The target is profilin from Salmonella enterica.

Target sequence: MQHVDIRSQIITGAWEIDSDMKFCELHGDVAEVFNDATKSFVGVKYSPVLYVGKQVVSGCNYMFVCKQILSTEHKDTHVVKMVVYKPVAGKAEILSVEQLL

Starting nanobody, numbered sequentially along the chain: QVQLQQSGGGLVQAGGSLRLSCAASGRTSTLLVMGWFRQAPGKEREFVGGIKLYTGDTTYADSVRGRFTISRDDAKATVYLQMNSLKPEDTAVYYCATSNRARSLDIQGDYAIWGQGTQVTVSS

The two are predicted to dock like this:
Amino acid sequence: MQHVDIRSQIITGAWEIDSDMKFCELHGDVAEVFNDATKSFVGVKYSPVLYVGKQVVSGCNYMFVCKQILSTEHKDTHVVKMVVYKPVAGKAEILSVEQLL
Amino acid sequence: QVQLQQSGGGLVQAGGSLRLSCAASGRTSTLLVMGWFRQAPGKEREFVGGIKLYTGDTTYADSVRGRFTISRDDAKATVYLQMNSLKPEDTAVYYCATSNRARSLDIQGDYAIWGQGTQVTVSS
């Protein structure tokens, strides 16, 4: 049996894992989506660690694991799970940030 | 692991001003939005205004636009609601709310964490 059972058949809105994901490496559209969503943020910097996968909606959701580096005296750093939504037309927007560490 | 502590409020005459505070504590670095809602006696809770913490963008209900202003102090993880030109119909319990998910600012069901509420009473 494959790693994923029959219930993992792709359906509308299912998450599609990037089987070629590599640490600290974003390419093409995914890099643009991440940078678009995070470039304007003040007081915090997000540095991508892993692009996990995407989910087709009216547009696309992208899941990342990234470092969150705060503009504090001690440069407090967290590991977060981030979901970014990219609509068909328009700017990418962070949908959720969940602290992992 | 986020808590909201509200302060401010009280009794004021029509035409007066108040400033409400909403201080967040705990894991505040994941918060994306803050909103203000109010509930008058016998009425449903309604949106007052909100702010996207990522960009500073604000949105207000029509009934308060031009009179209420949301601001923030990132050093204290605190959001303020400045209420000017108060009217008797602004009398309500005011709630702040927050989420680590960015959806519509004006939908109360999109907020996961709520403050305890503070009474604002505007007399004629």
């Amino acid at each position: 049996m494959q790693h994923v059972d029959i219930r993992s058949q792709i359906i509308t809105g299912a998450w599609e894992i990037d089987s070629d994901m590599k640490f600290c490496e974003l390419h093409g559209d995914v890099a643009e989506v991440f940078n678009d969503a995070t470039k304007s943020f003040v007081g915090v910097k997000y540095s991508p660690v892993l692009y996990v996968g995407k989910q087709v909606v009216s547009g696309c959701n992208y899941m990342f694991v990234c470092k969150q580096i705060l503009s504090t005296e001690h440069k407090d750093t967290h590991v977060v799970k981030m979901v970014v939504y990219k609509p068909v037309a328009g700017k990418a927007e962070i949908l959720s940030v969940e602290q992992l560490l | 692991q986020v808590q909201l502590q509200q302060s401010g409020g009280g009794l004021v005459q029509a035409g007066g001003s108040l400033r409400l505070s909403c201080a967040a504590s705990g894991r505040t670095s994941t918060l994306l939005v803050m909103g203000w809602f109010r509930q008058a006696p016998g009425k449903e809770r309604e949106f007052v205004g909100g702010i996207k913490l990522y960009t500073g963008d604000t949105t207000y209900a029509d009934s308060v636009r031009g009179r209420f202003t949301i601001s923030r102090d990132d050093a204290k993880a605190t959001v303020y609601l400045q209420m000017n030109s108060l009217k008797p119909e602004d009398t309500a319990v005011y709630y702040c709310a927050t989420s680590n998910r960015a959806r519509s600012l004006d939908i109360q069901g999109d907020y996961a964490i709520w403050g305890q509420g503070t009474q604002v009473t505007v007399s004629s």

All structures and binding changes described here are computed predictions, not experimental measurements.

## Mutant 1

Q: Would one anticipate that Arg27→Lys and Ser29→Gly in CDR1, with Thr55→Gln in CDR2, weaken predicted binding relative to the starting nanobody?

A: No, far better binding is predicted. Lys27 rests against target Gln99, as arginine did. Gly29 gives up serine's side-chain hydrogen bond to target Gln68 and its contact with Leu70, but keeps the backbone bond to Gln68. The longer Gln55 reaches target Phe41, where threonine had no steady partner.

Binder Tyr54 leaves target Ile94 for Gly43, and both it and framework Arg72 gain hydrogen bonds to the backbone of target Val42, while binder Leu32 and Asn100 lose contacts with Val97. This suggests a shift toward the target's Phe41–Gly43 loop, though no single edit can be credited. This mutant becomes the reference, the best design so far, on which further edits are made.

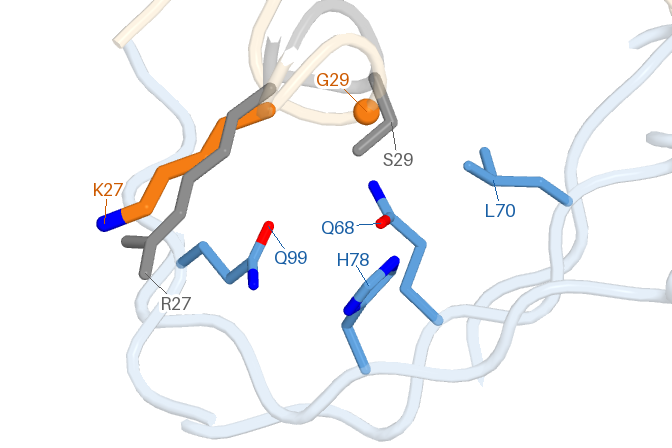
Ser29→Gly and Arg27→Lys near target Gln68, Leu70 and Gln99, with old side chains gray, new ones orange and target residues blue. The close-ups each come from a single predicted structure, whose polar contacts are dashed; the discussion ignores those that don't recur across predictions.

## Mutant 2

Q: Is predicted binding diminished by Gly29→Asn, Tyr54→Asp and, in CDR3, Arg101→Leu?

A: Yes, greatly, so the reference stands. Asn29 adds hydrogen bonds to target Gln68 and Gln99, but Asp54 only grazes Ser40, losing tyrosine's packing on Phe41, Gly43 and Val44 and its backbone bond with Val42. Leu101 cannot make arginine's hydrogen bond to target Ser96. A small, charged aspartate is probably a poor substitute for a ring on this largely nonpolar patch.

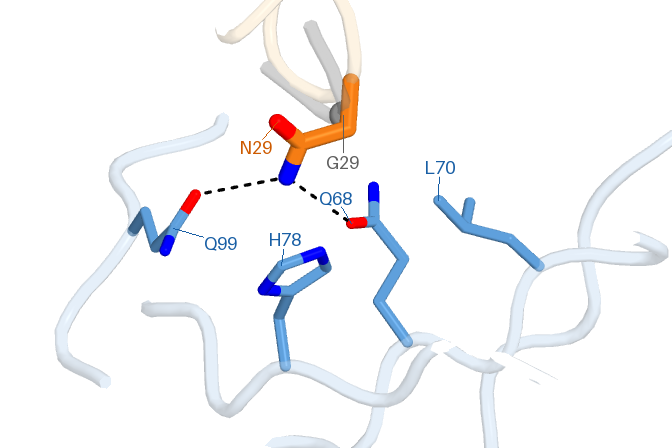
Gly29→Asn with target Gln68, Leu70, His78 and Gln99.

## Mutant 3

Q: Is the interaction likely to be reinforced by Ala102→Gly and Gln108→Glu in CDR3?

A: Yes, it is likely reinforced, and both edits enter the reference. Gly102 loses alanine's packing on target Leu95 but preserves the backbone hydrogen bond to that strand residue. Position 108 has no steady target contact before or after. The contacts do not explain the gain.

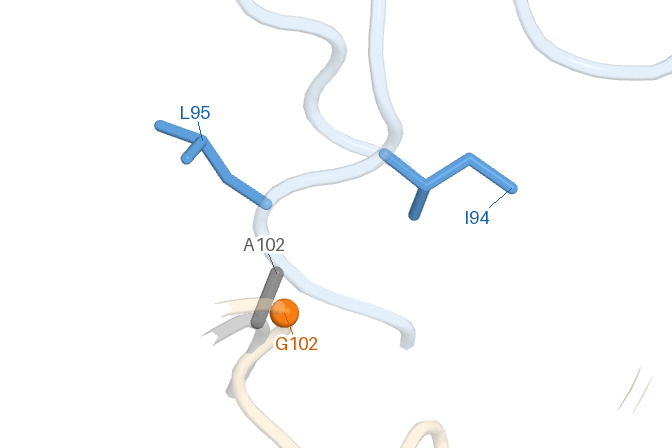
Ala102→Gly beside target Ile94 and Leu95.

## Mutant 4

Q: Is the mutant with Tyr54→Phe and Asn100→Lys predicted to bind less well than the reference?

A: No, comparable binding is expected, and the reference is unchanged. Phe54 keeps tyrosine's contacts with target Phe41 through Val44, including the backbone bond, so the hydroxyl appears dispensable. In CDR3, Lys100 only brushes the target strand around Leu95 and Ser96, much as asparagine did.

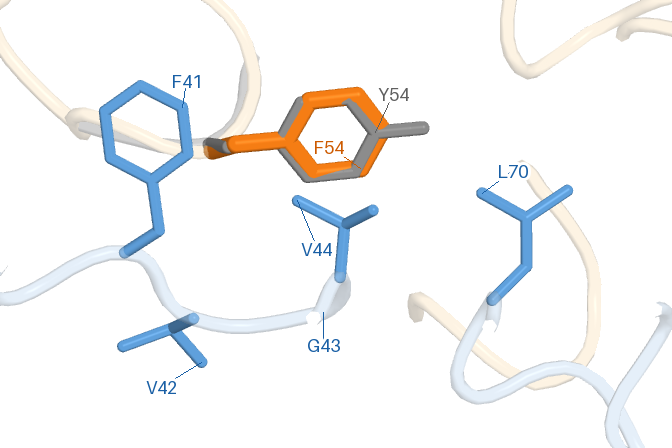
Tyr54→Phe with target Phe41, Val42, Gly43 and Val44.

## Mutant 5

Q: Do Lys27→Arg and Gly29→His diminish modelled binding?

A: Yes, sharply, and neither is kept. His29 adds packing on target Gln68, Leu70 and His78 and a hydrogen bond to Gln99, while Arg27 nearly loses touch with Gln99. In the framework, Arg72 loses its bond to target Val42 and Asp74 its contact with Gly43. A larger residue at 29 may gain local contacts at the expense of the overall fit.

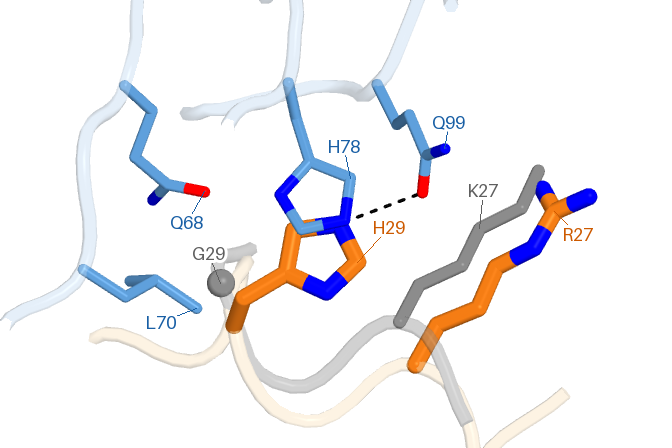
Gly29→His and Lys27→Arg with target Gln68, Leu70, His78 and Gln99.

## Mutant 6

Q: Are Gly29→Ser, Gln55→Thr and Gly102→Ala likely to reinforce the interaction?

A: No, they likely undermine it severely, and the reference holds. All three restore starting residues at positions where the reference contacts target Gln68, Phe41 and Leu95, respectively. No reliable bound arrangement emerges, so the loss cannot be traced to a particular contact.

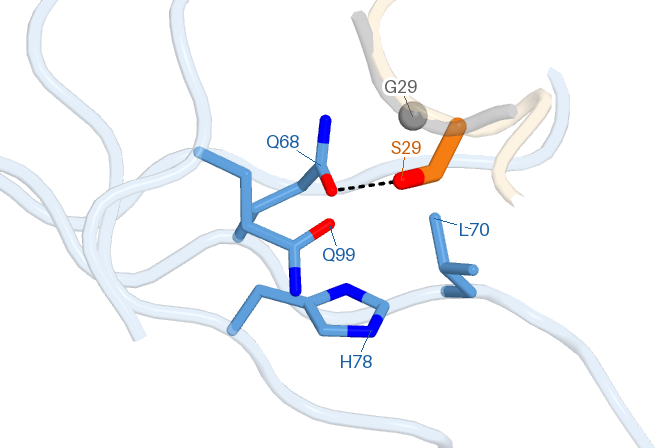
Gly29→Ser near target Gln68 and Leu70.

## Mutant 7

Q: Would one anticipate poorer computed binding with Lys27→Tyr and Gln55→Val?

A: Yes, much weaker binding is predicted, and both are dropped. Tyr27 still touches target Gln99, adding Leu70, His78 and a hydrogen bond to Gln68. The short, branched Val55 loses glutamine's contact with target Phe41, and binder Tyr54 trades Gly43 for Tyr46 and Ile94. The altered seating of CDR2 may outweigh what the new ring gains.

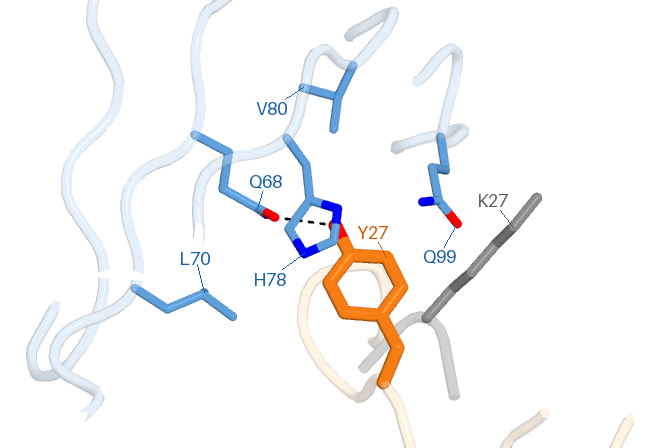
Lys27→Tyr among target Gln68, Leu70, His78 and Gln99.

## Mutant 8

Q: Is computed binding diminished in the mutant carrying Lys27→Arg, Gly29→Ser and Thr30→Ser?

A: Yes, heavily, so the reference remains. In the reference, these CDR1 positions contact target Gln99, Gln68 and the Val97–Glu98 stretch, respectively. Serine at 30 lacks threonine's methyl group and could pack less well, but the mutant's placement is too uncertain to tell.

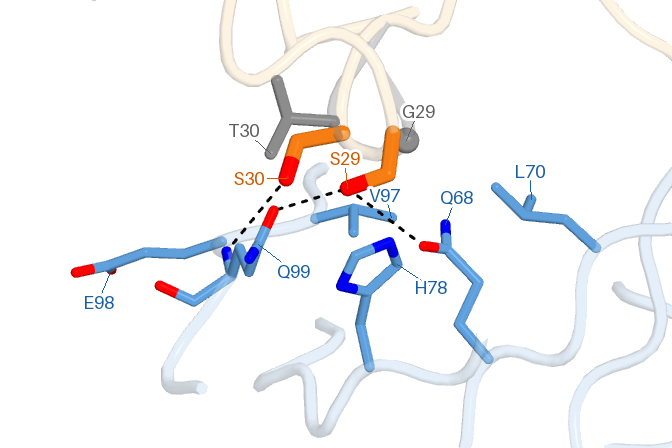
Gly29→Ser and Thr30→Ser near target Gln68, Val97 and Glu98.

## Mutant 9

Q: Is the interaction likely to be strengthened by Thr28→Met, Thr30→Gln and Tyr54→Trp?

A: No, it is likely weakened, and none is carried forward. Met28, like threonine, only skims the target around Leu70. Gln30 keeps target Glu98 but exchanges packing on Val97 for a hydrogen bond to the Gln99 backbone. Trp54 retains tyrosine's contacts and adds target Leu70. Losing a compact side chain against nonpolar Val97 may be the cost, though the contacts offer no clear explanation.

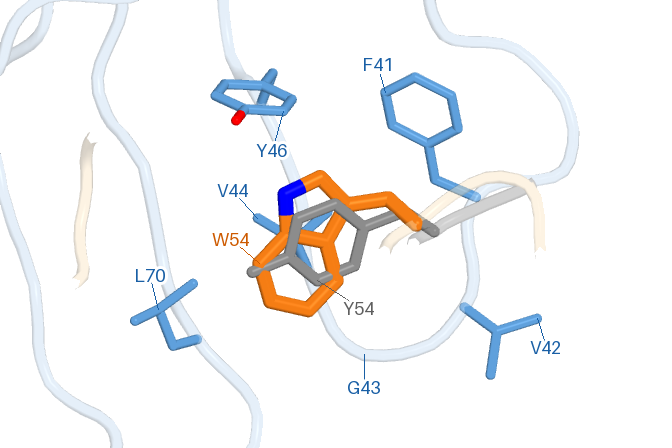
Tyr54→Trp with target Phe41, Gly43, Val44 and Leu70.

## Mutant 10

Q: Would one expect Lys27→Asn, Gly29→Phe and Tyr54→Phe to leave modelled binding weaker than in the reference?

A: Yes, far weaker binding is predicted, and the reference stays. The mutant has no dependable docked structure. Since Phe54 was tolerated in mutant 4, suspicion falls on CDR1: asparagine may be too short to reach target Gln99, or phenylalanine too bulky where glycine's backbone meets Gln68.

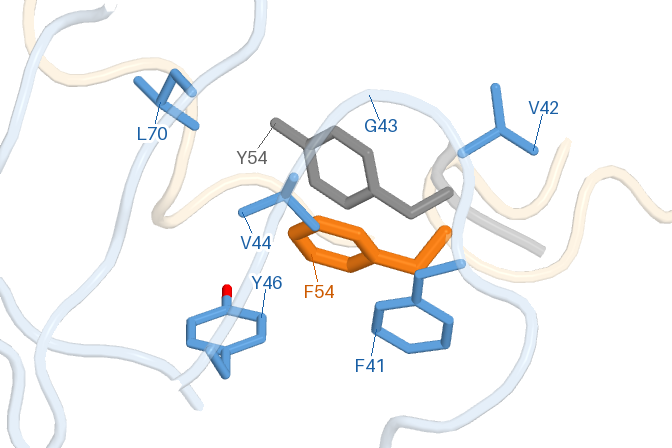
Tyr54→Phe, laid onto the earlier design's pose, with target Phe41, Val42, Gly43 and Val44.

## Mutant 11

Q: Is predicted binding reduced by Arg101→Lys and Gly102→Asp?

A: Yes, it is greatly reduced, and both are set aside. Arg101 only grazes target Leu95 in the present reference, and lysine does little more. Asp102 keeps the backbone bond with Leu95 but brings a negative charge close to target Glu93. Repulsion between the two carboxylates is a plausible cause.

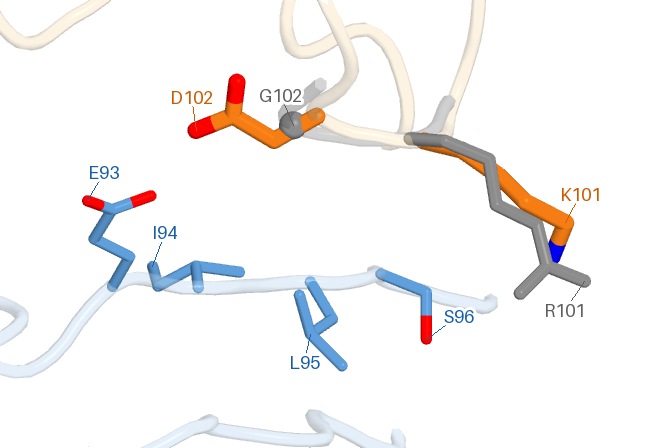
Gly102→Asp and Arg101→Lys beside target Glu93, Leu95 and Ser96.

## Mutant 12

Q: Is the interaction likely to be reinforced by Gly29→Ser and Lys52→Gln?

A: No, it is likely undermined to a large degree, leaving the reference in place. Lys52 in CDR2 forms a salt bridge with target Glu93, which neutral glutamine cannot reproduce. However, no trustworthy complex is obtained, as in mutants 6 and 8, which also restore Ser29, so the lost charge cannot take the blame alone.

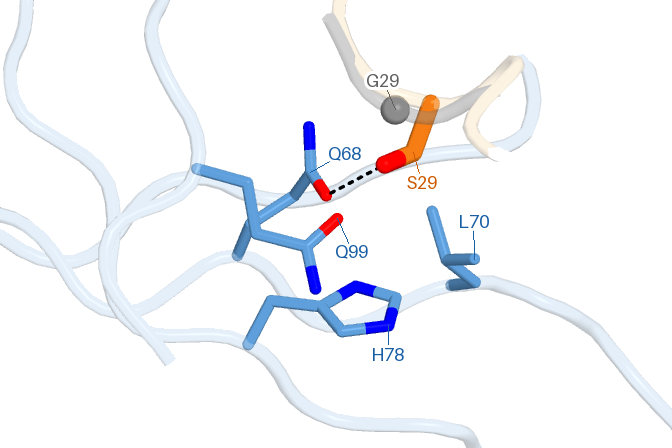
Gly29→Ser with target Gln68, Leu70, His78 and Gln99.

## Mutant 13

Q: Is the mutant with Thr30→Val and Asn100→Thr predicted to bind less well?

A: No, similar binding is predicted, and the reference is retained. Valine has nearly threonine's shape and lies against the same target residues, Val97 and Glu98, suggesting that shape matters more here than a hydroxyl. Thr100 stays at the fringe of the target's Leu95–Val97 stretch, like asparagine.

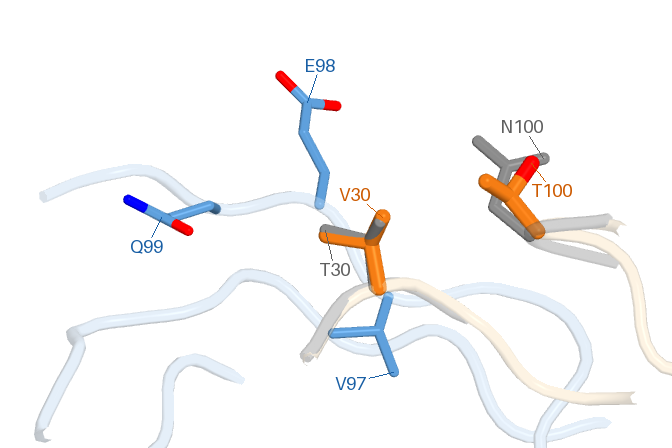
Thr30→Val and Asn100→Thr with target Val97, Glu98 and Gln99.

## Mutant 14

Q: Do Thr28→Glu, Gln55→Asn and Arg101→Tyr diminish computed binding?

A: Yes, by a wide margin, and none is adopted. In the reference, Thr28 and Arg101 scarcely meet target Leu70 and Leu95, while Gln55 leans on Phe41. The shorter asparagine might fall short of that ring, but without a credible bound structure this remains a guess.

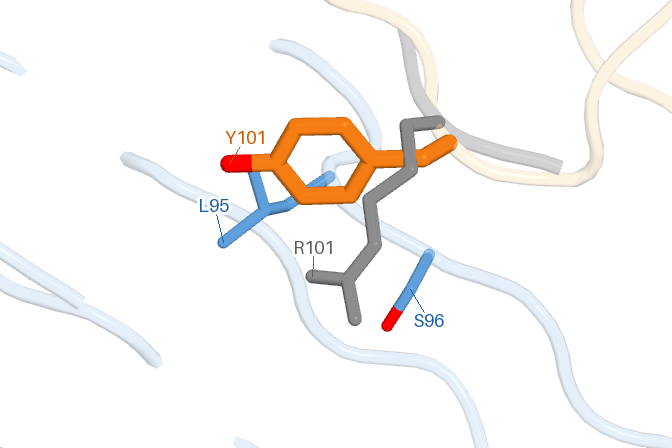
Arg101→Tyr beside target Leu95 and Ser96.

## Mutant 15

Q: Are Arg101→Gly and Gly109→Asp likely to reinforce the interaction?

A: Yes, they likely reinforce it, and this mutant becomes the reference. Gly101 makes only glancing contact with target Leu95, as arginine did, and position 109 in CDR3 has no steady partner either way. Shedding a long, little-used side chain may help the loop settle, but the contacts show no reason for the gain.

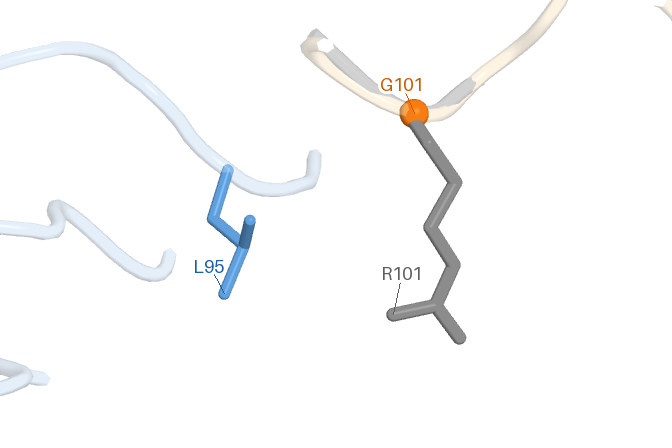
Arg101→Gly beside target Leu95.

## Mutant 16

Q: Would one expect Thr28→Ser and Leu53→Ile to weaken modelled binding?

A: Yes, much weaker binding is predicted, so the reference is kept. Thr28 in CDR1 and Leu53 in CDR2 lightly touch target Leu70 and Val42, respectively, and neither replacement holds a steady contact. Such small losses hardly explain the drop; these residues may help shape their loops.

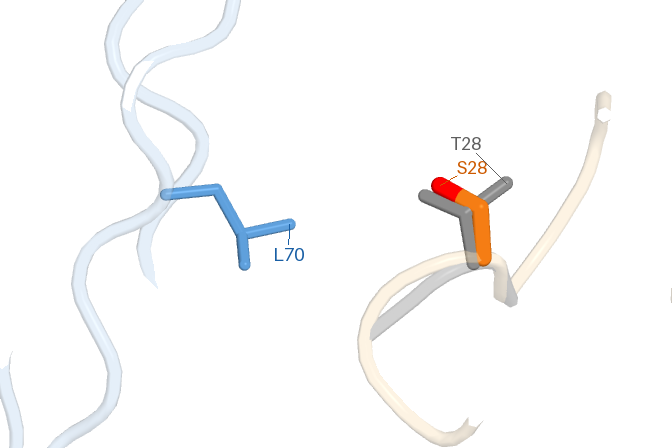
Thr28→Ser near target Leu70.

## What the predictions favor

The best design overall is mutant 15, predicted to bind far better than the start, with moderate confidence in its modelled interface. It carries Arg27→Lys, Ser29→Gly, Thr55→Gln, Arg101→Gly, Ala102→Gly, Gln108→Glu and Gly109→Asp.

Its sequence is: QVQLQQSGGGLVQAGGSLRLSCAASGKTGTLLVMGWFRQAPGKEREFVGGIKLYQGDTTYADSVRGRFTISRDDAKATVYLQMNSLKPEDTAVYYCATSNGGRSLDIEDDYAIWGQGTQVTVSS

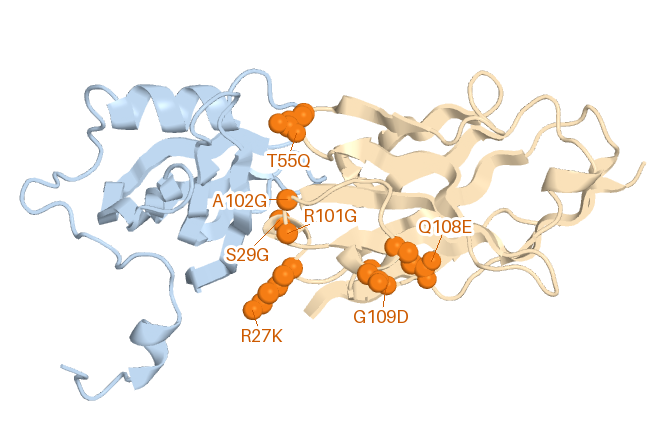
The whole final complex, with the target pale blue, the binder pale orange and side chains that differ from the start as orange spheres.

At the target's Phe41–Val44 stretch, the predictions favor an aromatic ring at binder position 54, tyrosine or phenylalanine, with a backbone bond to Val42 and with Gln55 reaching Phe41. The framework contributes too: Arg72 bonds to target Val42, Asp74 rests on Gly43, and Ala75 makes a backbone bond with Glu73.

Along the target's Glu93–Gln99 strand, they favor a positive Lys52 opposite Glu93, nonpolar Leu32 on Ile94, a compact threonine or valine at 30 on Val97, and Lys27 against Gln99. Glycine is preferred at 29, where the backbone bonds to target Gln68, and at 101 and 102, although these edits are never tested alone. Position 100 appears tolerant.

The predictions argue against any side chain at 29, aspartate at 54, shorter residues at 55 and a negative charge near target Glu93, and they suggest leaving Thr28 and Leu53 in place. Extra contacts around target Gln68 and Leu70 are no guarantee of better predicted binding, especially when the hold on the Phe41–Val44 stretch loosens.